The target was acyl carrier protein, a small helical protein that carries growing acyl chains during fatty acid and polyketide synthesis. The site spanned a helical face near its C-terminus and the neighboring loops.

Target sequence: MLETDNALGGERERRVKEIVCEILEIDPAEVTEESLFKEDHDADSLRAIEILAALERNFGIVIDQAELSRMVNLAGVHEVVAEASAR

Starting nanobody: DVQLVESGGGVVQPGGSLRLSCVASGYPFSELSYGWYRQAPGKEREKVAHISTKGVAFYADSAKGRFTISRDESKNTVYLQMNSLRPEDTAAYYCRALNYPRGKAYWGQGTLVTVSS

Computed backbone of the complex, before any changes:
């Protein structure tokens, strides 16, 4: 059921982390909510568009491309996904 | 540089209510997102509520329907209204501020909430 997927620390946050880490090729054990994908993990910043598309497909949401500037760490991605899900 | 001061904790009976406050200083309040975490003795710290820079709130399953996070830009303060409190809500509650563009998180010292008869 999709209702439990919006919980903090729940299935959605786990799935978001999986998607992001898979696309950026980051070890999930090494990433924190605040660590920066580019600066701390040497991730390719152009992959943010790929992450946005994957999140839209996996969660059935629409994410404004202006939000790409917030998708710099897991905390930013979680906020963007939660805000899009709440509409 | 961000300083967070929590208050409002105390001892209440089951079914009671408390409002926690977190006053933020040292950085523009509107540019940060905020959350409340809690840690019971012997347990890992867990997320309770979060409010984005756009004022959108979301909650852990344990808090939904009972807790409300809000932010007051005029007072640089984040609140957690806790209703219908249960003994399992007993914990130290921590305010967290996030400056996610800079990859920085800031924590308060915590305020203790005890729910018991």
């Amino acid at each position: 059921m999709l209702e439990t997927d919006n919980a903090l620390g729940g299935e959605r946050e786990r799935r978001v982390k999986e998607i992001v880490c898979e696309i950026l090729e980051i070890d999930p054990a090494e990433v924190t909510e605040e660590s920066l994908f580019k600066e701390d993990h040497d991730a390719d910043s152009l992959r943010a568009i790929e992450i946005l598309a994957a999140l839209e497909r996996n969660f059935g949401i629409v994410i404004d491309q202006a939000e790409l500037s917030r998708m710099v760490n897991l905390a930013g991605v979680h906020e963007v996904v939660a805000e899009a899900s709440a509409r | 540089d961000v300083q967070l001061v929590e208050s409002g904790g105390g001892v209440v009976q089951p079914g009671g209510s408390l409002r926690l406050s977190c006053v933020a200083s040292g950085y523009p309040f509107s540019e940060l997102s905020y959350g409340w975490y809690r840690q019971a003795p012997g347990k890992e710290r867990e997320k309770v509520a979060h409010i984005s820079t756009k004022g959108v709130a979301f909650y852990a399953d344990s808090a939904k329907g009972r807790f409300t996070i809000s932010r007051d830009e005029s007072k640089n303060t984040v609140y957690l209204q806790m209703n219908s409190l249960r003994p399992e809500d007993t914990a130290a509650y921590y305010c967290r501020a996030l400056n996610y563009p800079r990859g920085k998180a800031y924590w308060g010292q915590g305020t203790l909430v005890t729910v018991s008869s």

Numbering is sequential along each chain, with no antibody scheme. However plausible they look, all structures and binding effects here are predictions rather than measurements.

At the start, the binder's S33 and H50 hydrogen-bonded to target E79, and its S52 to target E83. Binder K47, K54 and R96 formed salt bridges with target glutamates, while binder F58 and Y59 lay against target L8. Each round was compared with the reference, meaning the best design so far.

In round 1, L98G+Y100E appeared highly detrimental to predicted binding, and no reliable pose emerged. In CDR3, L98 had rested on target E34 and A75, and Y100 on target R70, G76 and E79. Losing that packing, or bringing an acid near target E79, could have been responsible.

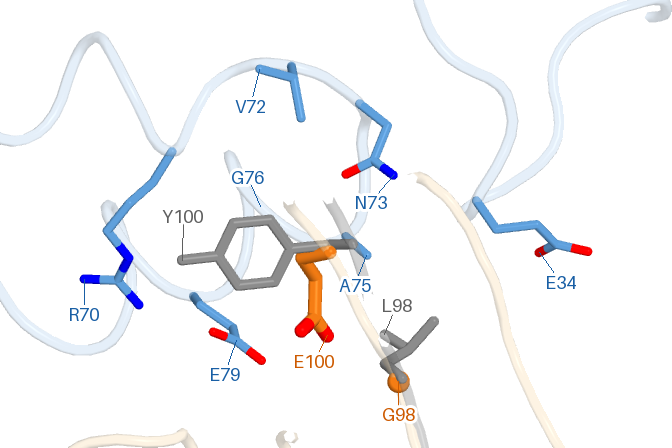
L98G+Y100E laid onto the earlier pose near target E34, R70 and E79, with old side chains gray, new ones orange and target residues blue. Here and below, any dashes link polar atoms that lie close in one sampled model; some don't hold up in repeat predictions, and the text doesn't count them.

With the reference as the baseline, round 2's V56N+G103R sharply lowered predicted affinity and left the pose uncertain. V56 in CDR2 had packed against target E83, and G103 in CDR3 had grazed target E34, L36 and N73. Arginine may have needed more room than glycine left.

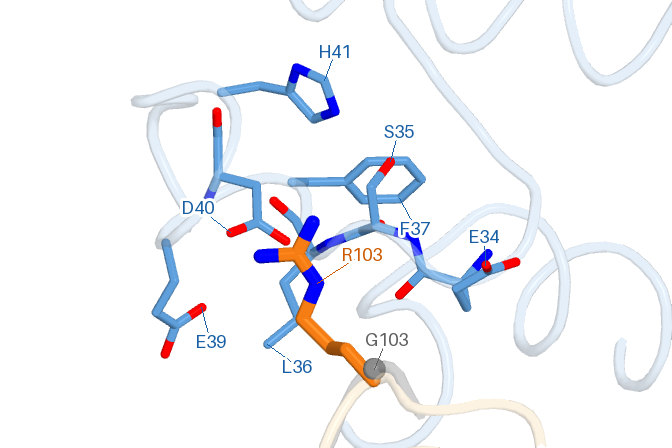
G103R laid onto the earlier pose near target E34, L36 and D40.

Round 3's Y100T+P101Q was a predicted improvement and became the reference. T100 gave up the tyrosine's side-chain contacts but kept the backbone hydrogen bond to target N73. P101 had only brushed target L36 and V72, whereas Q101 hydrogen-bonded to the backbone of target S69. That polar link plausibly helped, though neither swap was tested alone.

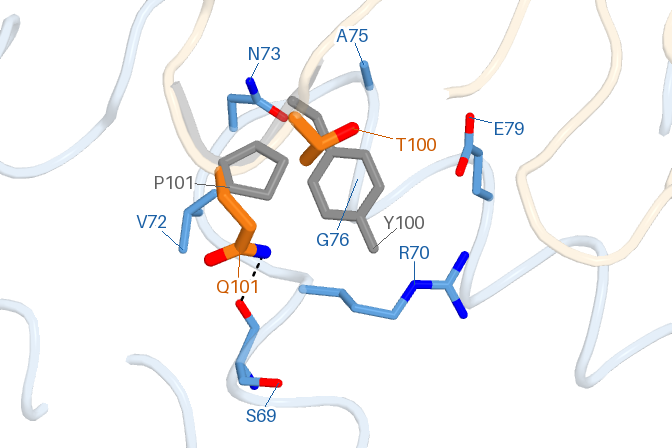
Y100T+P101Q beside target S69, R70 and N73.

In round 4, K54N+F58Y seemed to leave predicted complex formation unaffected, and it was not kept. In CDR2, N54 traded the lysine's salt bridges with target E67 and E83 for a hydrogen bond to E83. It also removed a positive charge near target R70, which may have offset the loss. Y58 still covered target L8 and A82 but lost N6, and binder D61 came near the like-charged target D5.

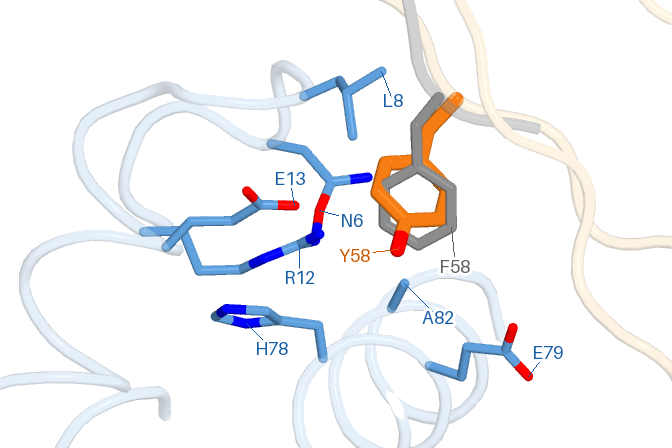
F58Y among target N6, L8 and A82.

For L98M+G103T in round 5, the predicted consequence was a large loss, with no dependable pose. L98 had leaned on target E34, and G103 had skimmed target E34, L36 and N73. A branched threonine could have crowded that spot or distorted CDR3, although methionine's part was unresolved.

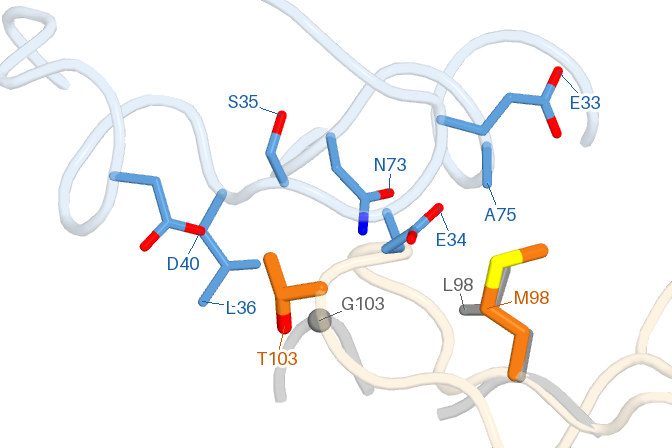
L98M+G103T laid onto the earlier pose near target E34, L36 and N73.

Round 6's S52A+F58G probably bound far worse than the reference, and the model could not place it convincingly. Alanine removed the CDR2 hydroxyl that had bonded to target E83. Glycine removed the ring that had covered target N6, L8 and A82. Either loss could have mattered.

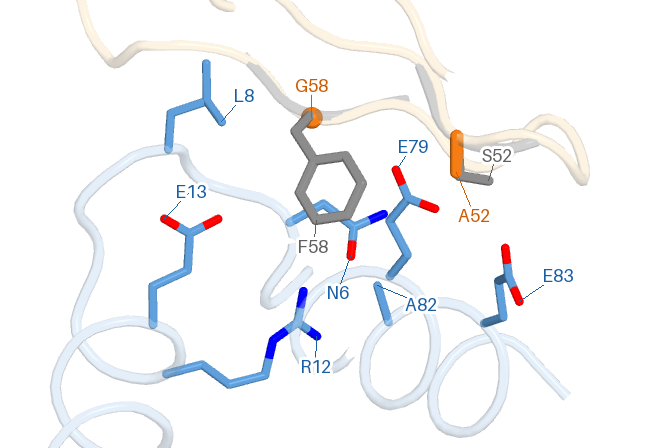
S52A+F58G laid onto the earlier pose near target L8, A82 and E83.

In round 7, K54Y+F58Y appeared very harmful to predicted binding and gave no trustworthy pose. This variant differed from round 4's only at binder position 54, which pointed to that tyrosine. Its ring perhaps fitted poorly among the charged target residues E67, R70 and E83, where lysine and asparagine had been accommodated.

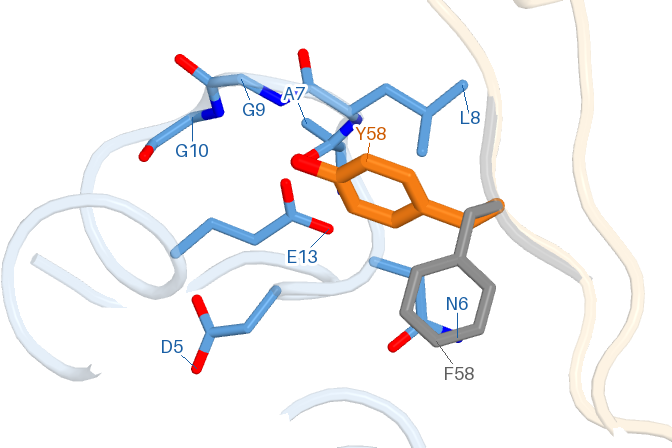
F58Y laid onto the earlier pose near target N6, A7 and L8.

Against the reference, round 8's Y59H+R102Y greatly reduced predicted affinity. Y59 in CDR2 had made backbone-to-backbone hydrogen bonds with target N6 and L8, but H59 held no stable contact. Y102 in CDR3, like the arginine, only grazed target L36. Binder T100 now packed on target R70 but lost its bond to N73, and binder Q101 lost its bond to target S69. Loosening at both ends of the site likely explained the drop.

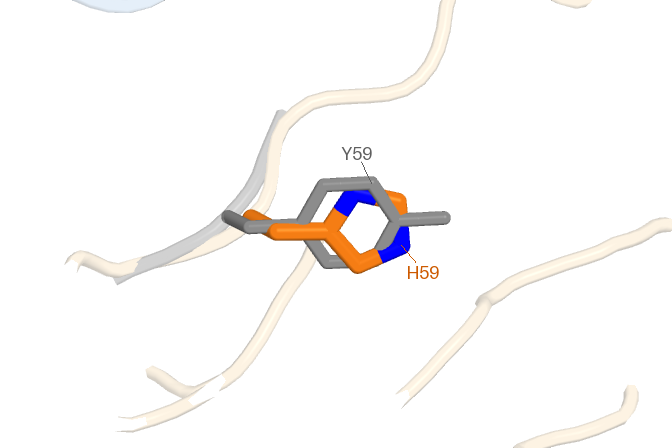
Y59H with the old binder laid onto the new pose, and no target residue near enough to draw.

Round 9's S52K+T53N brought a steep predicted decline and no settled pose. In CDR2, S52 had packed on target E79 and bonded to E83, while T53 had bonded to target R70. Lysine suited those glutamates in charge but may have been too long for the space.

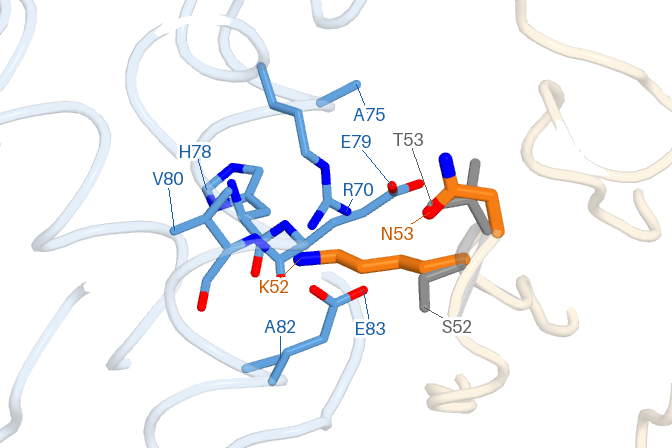
S52K+T53N laid onto the earlier pose near target R70, E79 and E83.

In round 10, T53I+Y59L seemed to favor complex formation in the model, and it became the reference. I53 replaced the hydrogen bond to target R70 with packing, plausibly because arginine's long stem offers a nonpolar surface. L59 preserved the backbone bonds to target N6 and L8, so these did not require tyrosine. Binder F58 also reached target H78, and binder R96 gained a salt bridge to target E34. The credit could not be divided between the swaps.

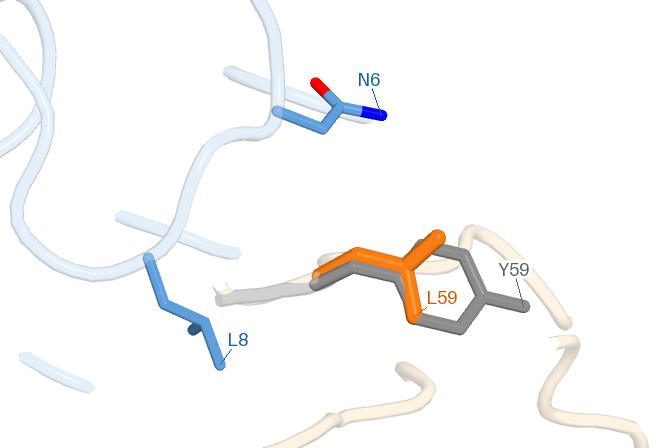
Y59L beside target N6 and L8.

Round 11's A57M+L98V came out as a large predicted loss, without a credible pose. The backbone of A57 in CDR2 had bonded to target N6, and L98 had only lightly touched target E34 and A75. Those contacts did not explain so large a drop.

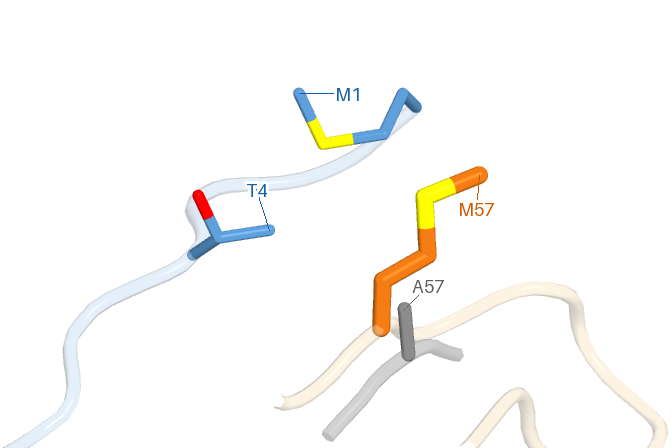
A57M near target M1 and T4.

In round 12, K54N+T100W probably bound much worse than the reference. W100 packed against target S69, R70 and V72 and kept the backbone bond to N73, while N54 again exchanged salt bridges for a hydrogen bond to target E83. Elsewhere, binder V56, F58 and L59 lost contact with target A82, H78 and N6, respectively. The bulky indole may have shifted the binder, so that local packing came at CDR2's expense.

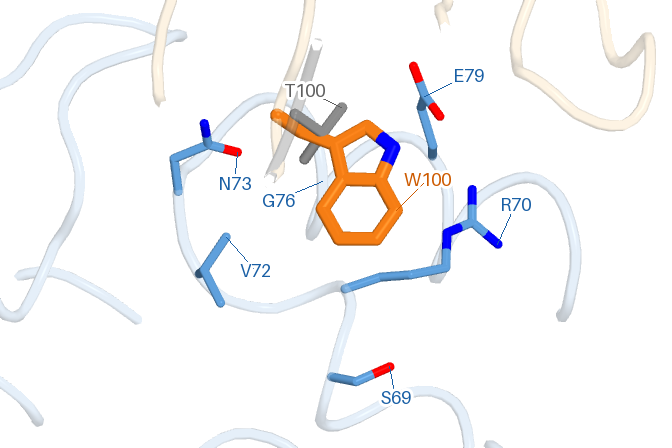
T100W beside target S69, R70 and V72.

Round 13's S52Q+L59P appeared strongly detrimental to predicted binding, leaving the pose unresolved. Glutamine was larger than the serine tucked against target E79 and E83. Proline has no backbone NH, so it probably disrupted the pairing L59 had made with target N6 and L8.

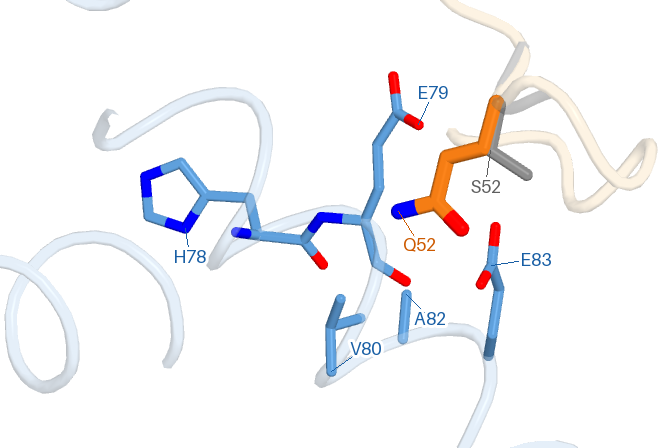
S52Q laid onto the earlier pose near target E79 and E83.

In round 14, F58V+A105I raised predicted affinity and became the reference. V58 packed on target A7 and L8, giving up N6, H78 and A82. In CDR3, A105 had made no lasting contact, but I105 packed against target E34 and bonded to it through the backbone. Binder K47 gained a salt bridge to target E13, and binder H50 and S52 gained packing on target L8 and E83, respectively. Binder V56 lost target A82, and binder A57 and L59 lost their bonds to target N6. Together, the swaps seemed to reseat the binder.

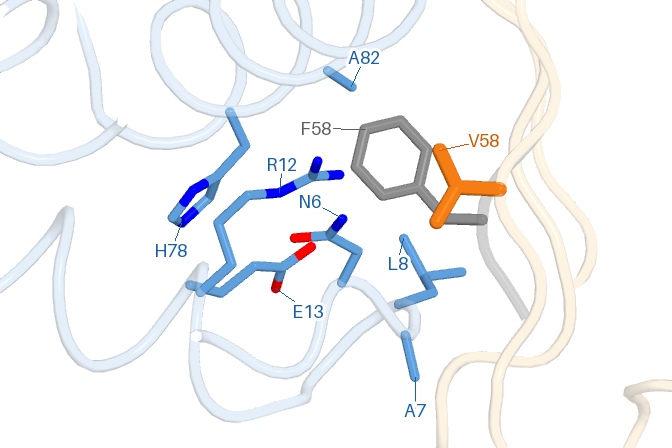
F58V among target A7, L8 and A82.

Round 15's K54N+T100F marked a large predicted decline. This time N54 made no steady contact to replace the salt bridges with target E67 and E83. F100 packed on target R70 and G76, as threonine had, but lacked the hydroxyl to bond with R70. Binder Q101 also lost target S69, and binder V56 lost target A86. The missing polar links were a likely cause.

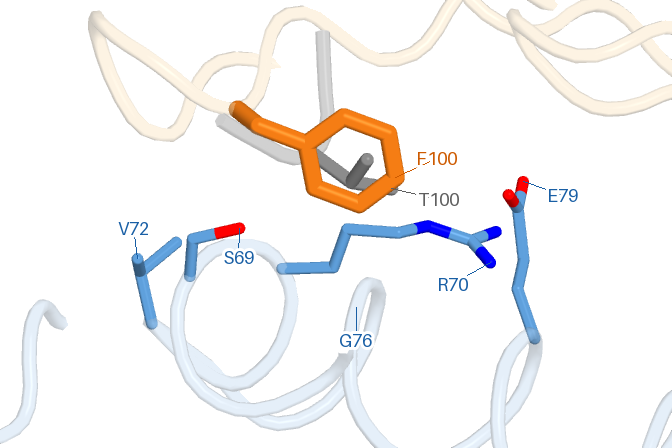
T100F beside target S69, R70 and G76.

In round 16, H50D+G103E seemed to strongly disfavor the modelled complex, and no firm pose was found. H50 in CDR2 had packed on target L8 and bonded to E79, which would be expected to repel an aspartate. G103 had bonded to target N73 through its backbone, and glutamate added bulk and charge there.

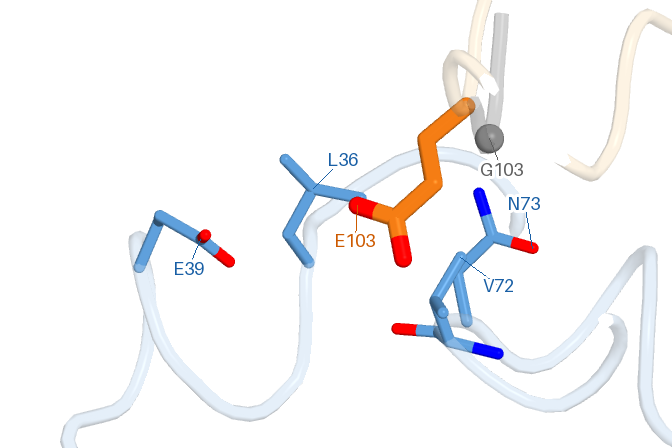
G103E laid onto the earlier pose near target L36, E39 and N73.

The best design overall was round 14's, carrying T53I+F58V+Y59L+Y100T+P101Q+A105I. It was predicted to bind far better than the start, with a confidently modelled interface.

Final nanobody: DVQLVESGGGVVQPGGSLRLSCVASGYPFSELSYGWYRQAPGKEREKVAHISIKGVAVLADSAKGRFTISRDESKNTVYLQMNSLRPEDTAAYYCRALNTQRGKIYWGQGTLVTVSS

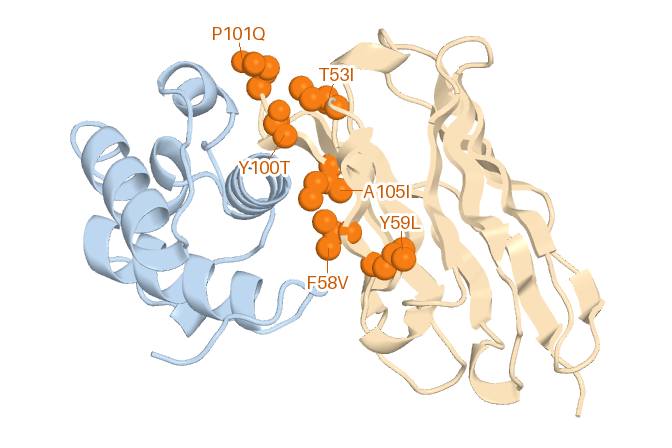
The whole final complex, with the target pale blue, the binder pale orange and side chains that differ from the start as orange spheres.

For this target, the predictions favored hydrogen-bonding binder side chains (S33, H50 and S52) facing target E79 and E83. Around them, binder K47, K54, R96 and K104 supplied positive partners for target E13, E33, E34, E67 and E83. Aliphatic binder residues suited the packing sites: I53 on target R70, V56 on E83 and A86, V58 on A7 and L8, L98 on A75, and I105 on E34. Binder L59 kept the backbone pairing with target L8, while binder T100, Q101 and G103 bonded to target R70, S69 and N73, respectively.

The predictions argued against replacing binder S52, L98 or G103, since every variant that did so fared far worse. They also disfavored acids near target E79, tyrosine at binder position 54, histidine or proline at 59, and a return to aromatics at 100 alongside N54. Because every swap came with a partner, most of these preferences remained inferences.